Interviewer: How does a nanobody grip a surface where greasy side chains lie among charges and exposed backbone? That is the problem posed by this aldolase/citrate lyase family protein from Micrococcales.

The target, possibly a single domain: MAFCPADRPERYGKAAERADVVILDLEDAVAQDAKHQARQWVGESALDPARTLVRVNAADSPHFAEDLAMVRTSGYTKVMLPKAEDPRVLAELEGLRVYALIETARG

The starting nanobody: QVQLQESGGGLVQAGGSLRLSCAASGNRLVLRLMGWYRQAPGKEREFVAAILRSGITKYADSVKGRFTISRDNAKNTVYLQMNSLKPEDTAVYYCASGSGRYWGQGTQVTVSS

In silico complex, binder last:
Amino acid sequence: MAFCPADRPERYGKAAERADVVILDLEDAVAQDAKHQARQWVGESALDPARTLVRVNAADSPHFAEDLAMVRTSGYTKVMLPKAEDPRVLAELEGLRVYALIETARG
Amino acid sequence: QVQLQESGGGLVQAGGSLRLSCAASGNRLVLRLMGWYRQAPGKEREFVAAILRSGITKYADSVKGRFTISRDNAKNTVYLQMNSLKPEDTAVYYCASGSGRYWGQGTQVTVSS
């Protein structure tokens, strides 16, 4: 499993070659002012959806609605959601496979 | 099913120009993000440039200002205009879709001094 910053499309292919699962990260790995363009790269990236997750920004982020809209047109169906505790937020993700962030010790 | 066919490679003197083309067909989702990569003998394949259907681009630092990626969405064709060529640009150039998920057969570019 490999996290790849969403604003680095030049790294997507290499991440996919090196890992069984790739996480395209729009959240912590991407600066606030870079999230809009990063969303465009992710939405059109077309990695294998069976082996790709998109980590969206948390539901209380101003970026959440656009992240979700992009995922729904991207061909990706698997999302990682920070702070996935509120059932009302999970309802907004209907039709997507939601993964909770489990931050294991790095290493 | 994705098919990518590169053309336009060849031998050129340093300082010269070449234009590569990539004719693409297949699933529209996979053809949204298109790009060029290159591989010199004995080296790993490296990123050159990428373009979205919208026209947004990104370039490797080594080619910025000299290479221009473009596309014709109606023809499903992607181009790489290569100017001010250097011997270091000598490589097989590959068209790629899906962020490197699919590759063409490659076209040789050789830059002589």

Designer: Every structure and every effect on binding here comes from computation, not measurement. Numbering runs sequentially along each chain, without an antibody scheme. Substitutions are always in the binder, and the partners they touch are the target's.

Interviewer: Take G98D, in CDR3. What does the glycine touch?

Designer: Gly98 only grazes the target's Ser45, Ala46 and Leu47. The mutant is predicted to bind far more weakly, with no reliable pose. There may be no room for a side chain.

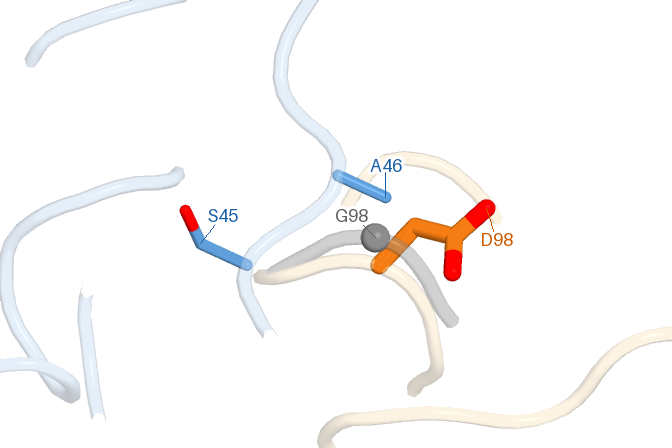
G98D beside target Ser45 and Ala46, with the old side chain gray, the new one orange and target residues blue. Throughout, dashed lines are the polar contacts of just the one model drawn; the text goes by what most predictions agree on, which may be fewer bonds.

Interviewer: What about T57V, in CDR2?

Designer: Thr57 brushes the target's Trp41. Predicted binding is essentially unchanged, so threonine stays. Valine makes the same faint contact, suggesting the hydroxyl matters little.

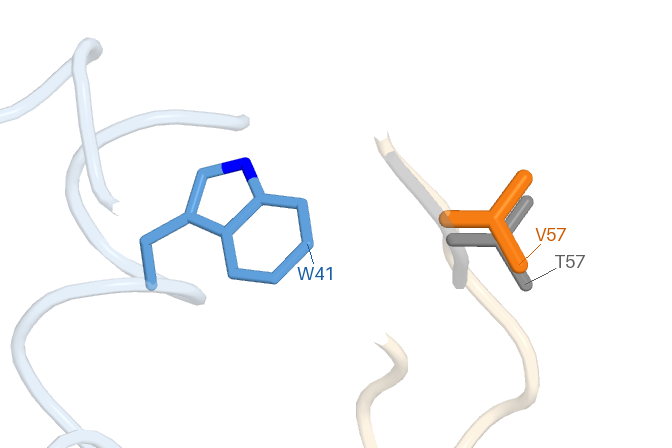
T57V beside target Trp41.

Interviewer: And L52F, in the same loop?

Designer: Leu52 rests against the target's Gln40, Trp41 and Glu44. Phenylalanine underperforms badly in silico and yields no dependable complex. A rigid ring probably fits this spot less well than leucine's branched chain.

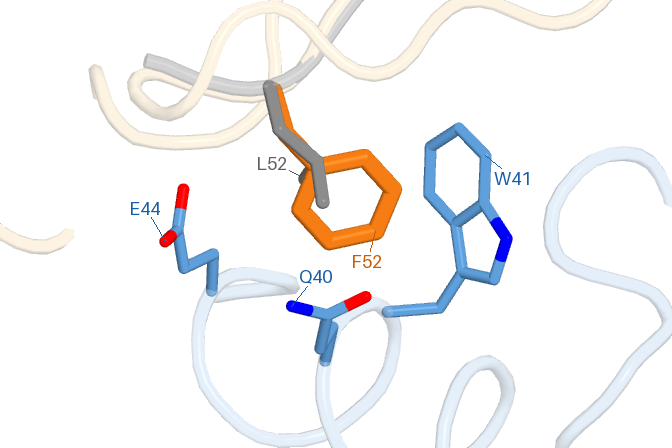
L52F overlaid on the earlier pose, with target Gln40, Trp41 and Glu44.

Interviewer: What happens with R32P+L52N?

Designer: Besides Leu52, this replaces Arg32 in CDR1, which hydrogen-bonds to the target's Gly43 backbone and lies against its Glu44. Predicted binding is much weaker, and the pose is uncertain. Proline cannot donate that bond and asparagine offers less greasy surface, so either could be responsible.

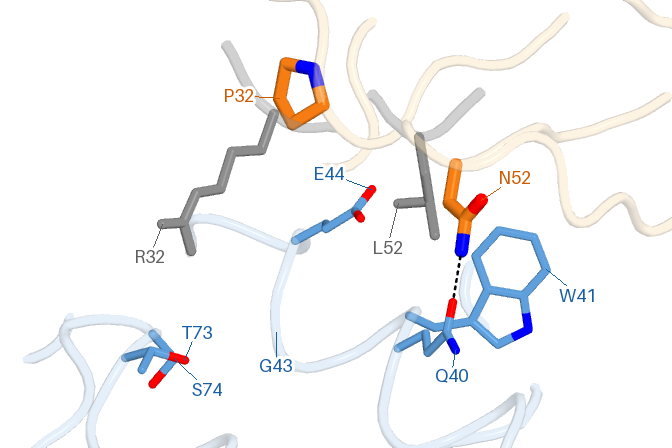
R32P+L52N with target Gln40, Trp41, Gly43 and Glu44.

Interviewer: How does L33V fare?

Designer: Leu33, in CDR1, contacts the target's Trp41, Glu44 and Ser45. This mutant is predicted to bind far more tightly and becomes the best design so far. Valine keeps Glu44 and Ser45 but leaves Trp41, and the binder's Lys58 loses a hydrogen bond to the Asp7 backbone. Lost contacts don't explain a gain, though a shorter side chain may relieve crowding.

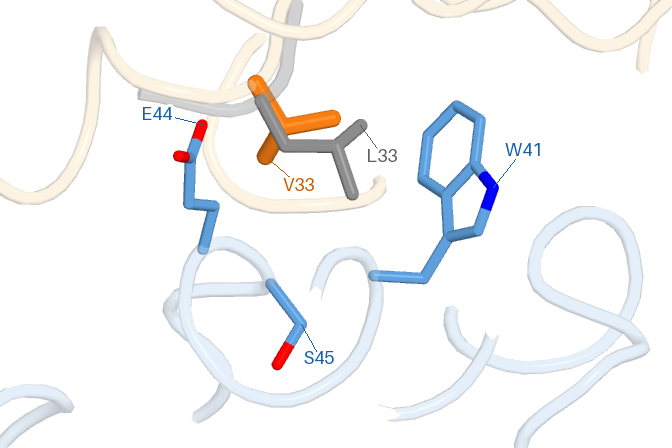
L33V with target Trp41, Glu44 and Ser45.

Interviewer: With Val33 in place, what does L29R do?

Designer: Leu29, also in CDR1, hardly reaches the target's Ala46. The mutant underperforms in silico. Arginine hydrogen-bonds to the Ser74 backbone, while the binder's Arg32 trades its Gly43 bond for a salt bridge with the target's Glu44. That trade may be unfavorable.

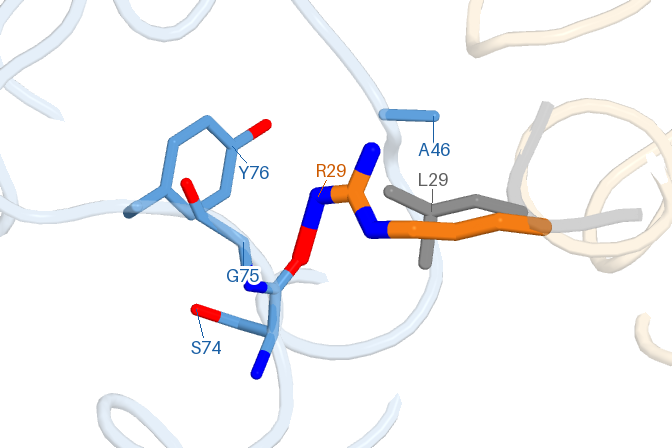
L29R with target Ala46 and Ser74.

Interviewer: And K58N, in CDR2?

Designer: Lys58 forms a salt bridge with the target's Glu10 and lies on Pro9 and Trp41, although the like-charged Arg8 is close. Predicted binding becomes far weaker. The nanobody adopts another pose, with asparagine touching Pro62 and hydrogen-bonding to the Ala65 backbone. Lysine's reach and charge probably help fix the original orientation.

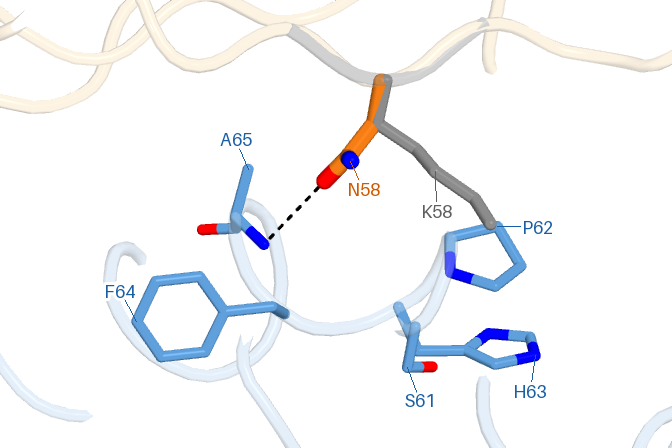
K58N with target Pro62 and Ala65, the old binder overlaid on the new pose.

Interviewer: What about L29N?

Designer: Again Leu29 has just its marginal contact with the target's Ala46. Asparagine outperforms it in silico, giving the best design so far. It barely reaches Ala46 either, but the binder's Arg32 gains the salt bridge to the target's Glu44, this time keeping its Gly43 bond. The benefit therefore looks indirect.

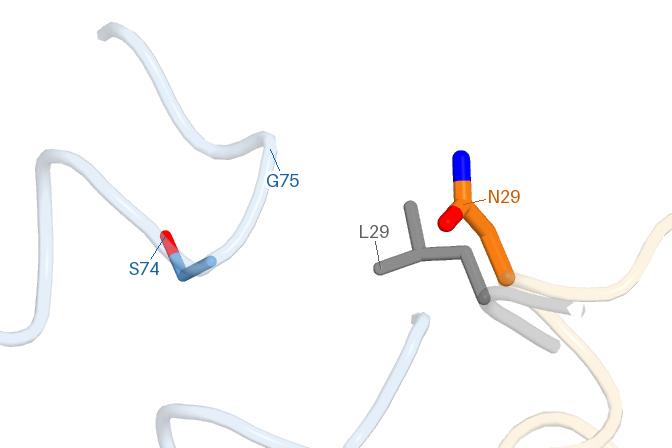
L29N with target Ser74 and Gly75.

Interviewer: On that background, how does R101K do?

Designer: Arg101, in CDR3, hydrogen-bonds to the target's Ala46 backbone, leans on Leu47 and Asp48, and forms a salt bridge with Asp48. Lysine is predicted to bind much more weakly, without a trustworthy pose. Charge alone seems insufficient, since arginine's broad, flat tip can engage several partners at once.

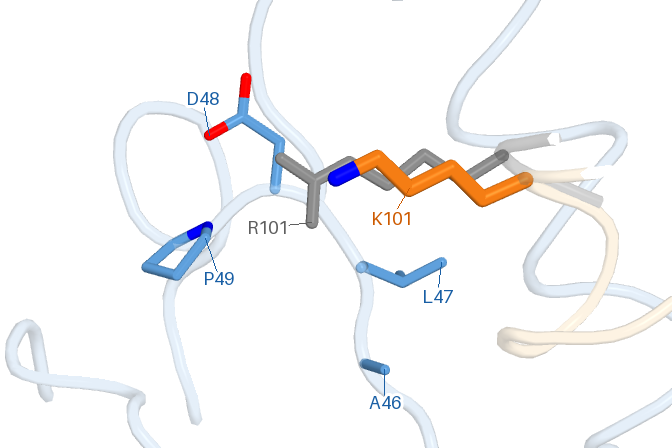
R101K with target Ala46, Leu47 and Asp48.

Interviewer: And G98I?

Designer: Gly98 skims the target's Ser45 to Leu47. In silico the mutant underperforms by a wide margin, and its placement is unresolved. With both charged and greasy replacements faring poorly, glycine's small size or backbone flexibility is probably what counts.

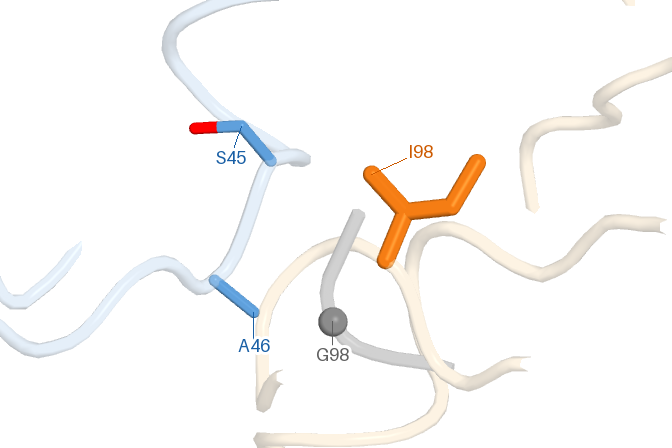
G98I overlaid on the earlier pose, with target Ser45 and Ala46.

Interviewer: What comes of V33I+L52R?

Designer: Val33 touches the target's Glu44 and Ser45, and Leu52 its Gln40, Trp41 and Glu44. Together the substitutions are predicted to weaken binding greatly. Isoleucine swaps Ser45 for Trp41. Arg52 keeps leucine's contacts, adding hydrogen bonds to Gln37 and Gln40 and a salt bridge with Glu44. However, the binder's Arg32 loses its own bridge and a bond to the Thr73 backbone, and the binder's Ile56 leaves Trp41. The arginines may compete, but neither substitution is isolated.

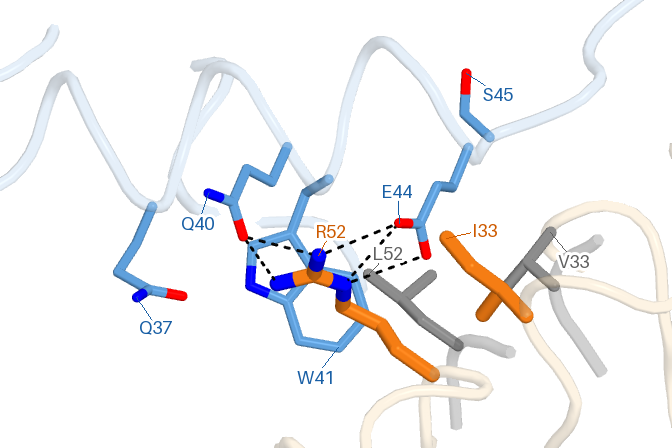
V33I+L52R with target Gln37, Gln40, Trp41, Glu44 and Ser45.

Interviewer: And L52Q on its own?

Designer: Leu52 has those same three target partners. Much weaker binding is predicted, with no convincing pose. Glutamine is similar in size but polar, which suggests that this spot beside Trp41 needs hydrophobicity as well as fit.

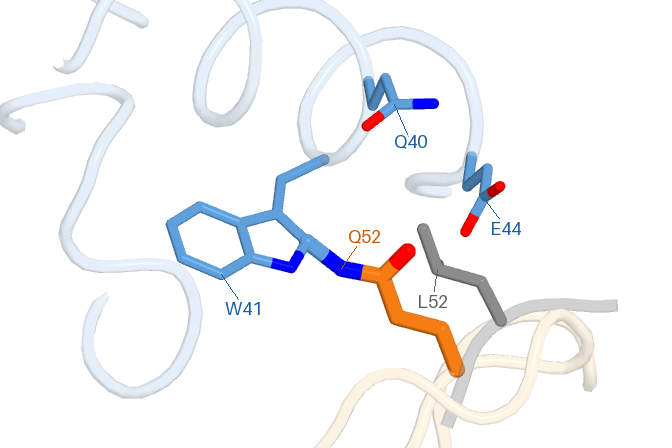
L52Q with target Gln40, Trp41 and Glu44.

Interviewer: What does S99G do in CDR3?

Designer: Ser99 contacts the target's Tyr12 and Leu47, pairs backbone to backbone with Gly13, and hydrogen-bonds to the Ser45 backbone. Glycine underperforms severely in silico, leaving the complex undefined. Removing the side chain probably costs packing and loosens the loop.

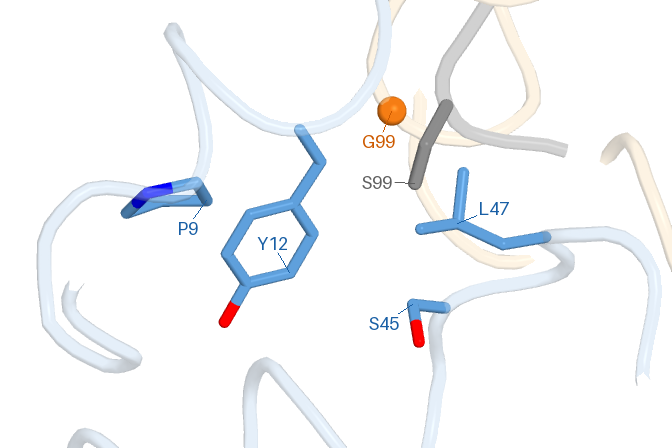
S99G with target Pro9, Tyr12, Ser45 and Leu47.

Interviewer: How about V33N?

Designer: Val33 sits against the target's Glu44 and Ser45. The mutant is predicted to bind far more weakly, and no firm pose emerges. Asparagine is about as small, but its amide may be buried without partners.

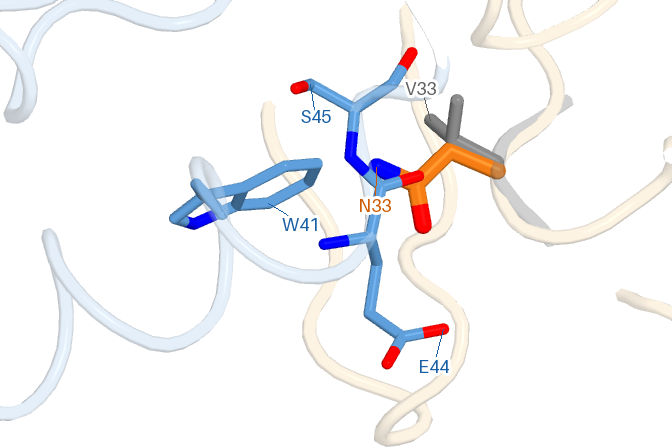
V33N overlaid on the earlier pose, with target Trp41, Glu44 and Ser45.

Interviewer: And S99R?

Designer: This replaces Ser99, with its backbone bonds and its contacts with the target's Tyr12 and Leu47. It underperforms heavily in silico and finds no settled pose. A positive charge is probably poorly accommodated among those largely nonpolar neighbors.

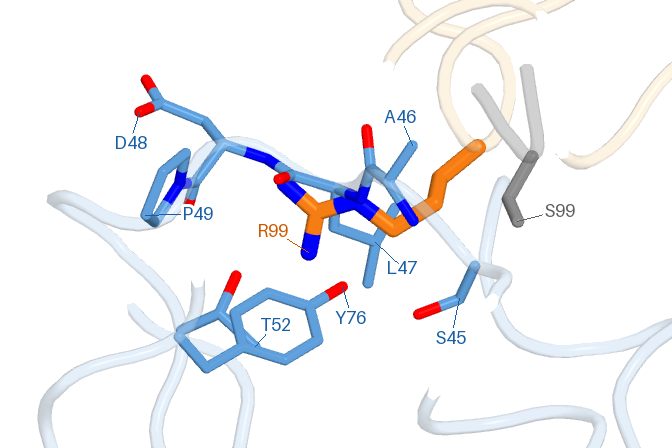
S99R overlaid on the earlier pose, with target Ser45, Ala46, Leu47 and Asp48.

Interviewer: What about R32W+L52F?

Designer: Arg32 now bonds to the target's Gly43 and Thr73 backbones and bridges to its Glu44, while Leu52 covers Gln40, Trp41 and Glu44. Predicted binding is far weaker, with no credible pose. L52F was already damaging alone, so this says little about tryptophan.

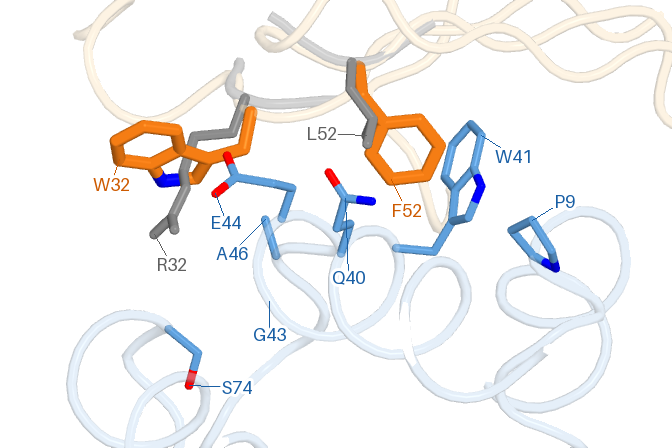
R32W+L52F overlaid on the earlier pose, with target Gln40, Trp41, Gly43 and Glu44.

Interviewer: How does K58D fare?

Designer: Lys58 pairs with the target's Glu10 and touches Pro9 and Trp41, near Arg8. Reversing the charge is predicted to weaken binding sharply. The pose shifts, with aspartate touching Glu10 and bridging to Lys14. As with asparagine, losing the long positive side chain seems to unseat the nanobody.

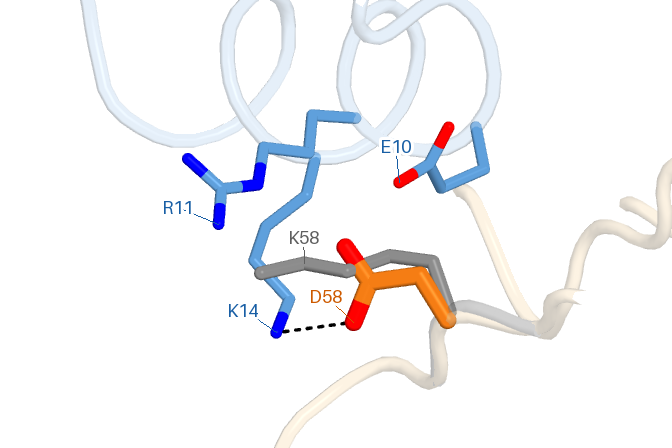
K58D with target Glu10 and Lys14, the old binder overlaid on the new pose.

Interviewer: And R32K?

Designer: Arg32 links the target's Gly43, Thr73 and Glu44. Lysine underperforms in silico. It still lies on Glu44 but lacks both hydrogen bonds and the salt bridge. A new backbone bond from the binder's Arg53 to the target's Glu44 apparently cannot compensate.

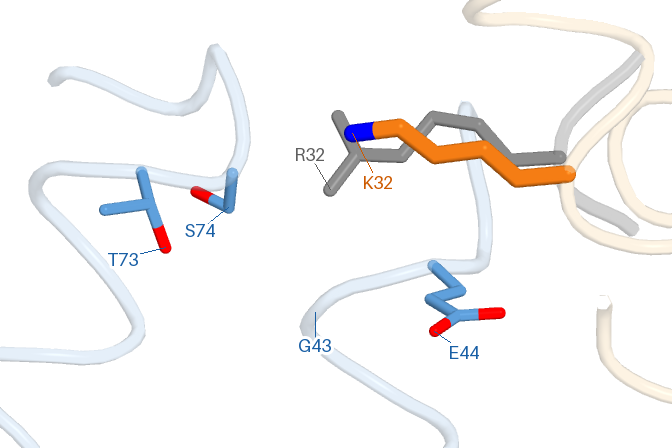
R32K with target Gly43, Glu44 and Thr73.

Interviewer: What happens with K58R+S99F?

Designer: Lys58 holds the target's Glu10, Pro9 and Trp41, while Ser99 touches Tyr12 and Leu47 and bonds to Gly13 and Ser45. The mutant is predicted to bind more tightly and becomes the best design so far. Arg58 keeps those three partners, adds a bond to the Asp7 backbone and no longer sits close to Arg8. Phe99 gives up serine's hydrogen bonds but nestles among Pro9, Tyr12, Trp41, Ser45 and Leu47. The binder's Arg101 gains a bond to the Leu47 backbone, while its Val30 and Val33 lose contact with the target's Ala46 and Glu44, respectively. Filling a nonpolar hollow plausibly helps, but neither substitution can be credited alone.

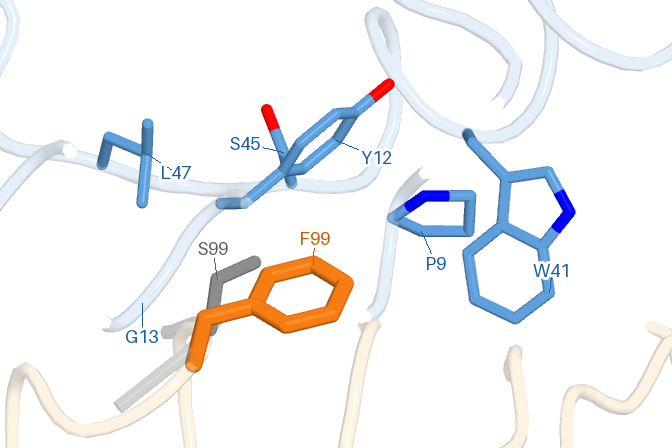
S99F with target Pro9, Tyr12, Trp41, Ser45 and Leu47.

Interviewer: Which design is best overall?

Designer: The one carrying L29N+L33V+K58R+S99F. It is predicted to bind far more tightly than the starting nanobody, with a confidently modelled interface.

Its sequence: QVQLQESGGGLVQAGGSLRLSCAASGNRNVLRVMGWYRQAPGKEREFVAAILRSGITRYADSVKGRFTISRDNAKNTVYLQMNSLKPEDTAVYYCASGFGRYWGQGTQVTVSS

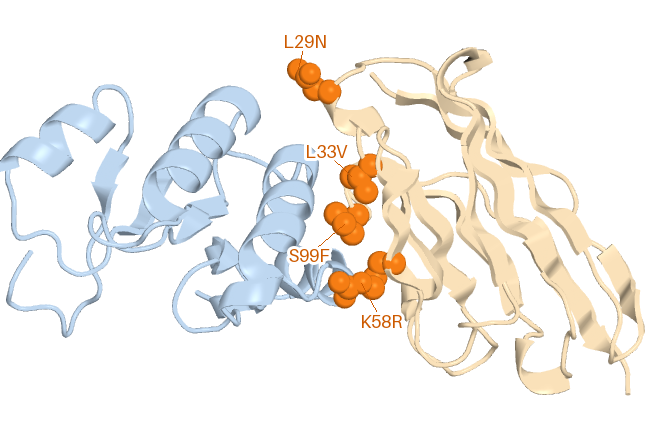
The final complex, with the target pale blue, the binder pale orange and side chains that differ from the start as orange spheres.

Interviewer: So what does this target want from a binder?

Designer: The predictions favor nonpolar cover for the target's Trp41, supplied by the binder's Ala50, Leu52, Ile56 and Phe99, with compact Val33 nearby. Around that, they favor binder arginines that reach acids and backbone: Arg32 for the target's Glu44, Gly43 and Thr73, Arg58 for Glu10 and Asp7, and Arg101 for Ala46, Leu47 and Asp48. The framework also takes part, though untested, with Phe47 on the target's Glu10 and the binder's own Glu44 bridging to Lys14 and Arg18.

In the binder, they favor Asn29 and Gly98, and tolerate valine at 57. They argue against lysine at 32 or 101, arginine at 29, asparagine at 33, aromatic or polar replacements at 52, short neutral or acidic side chains at 58, and glycine or arginine at 99.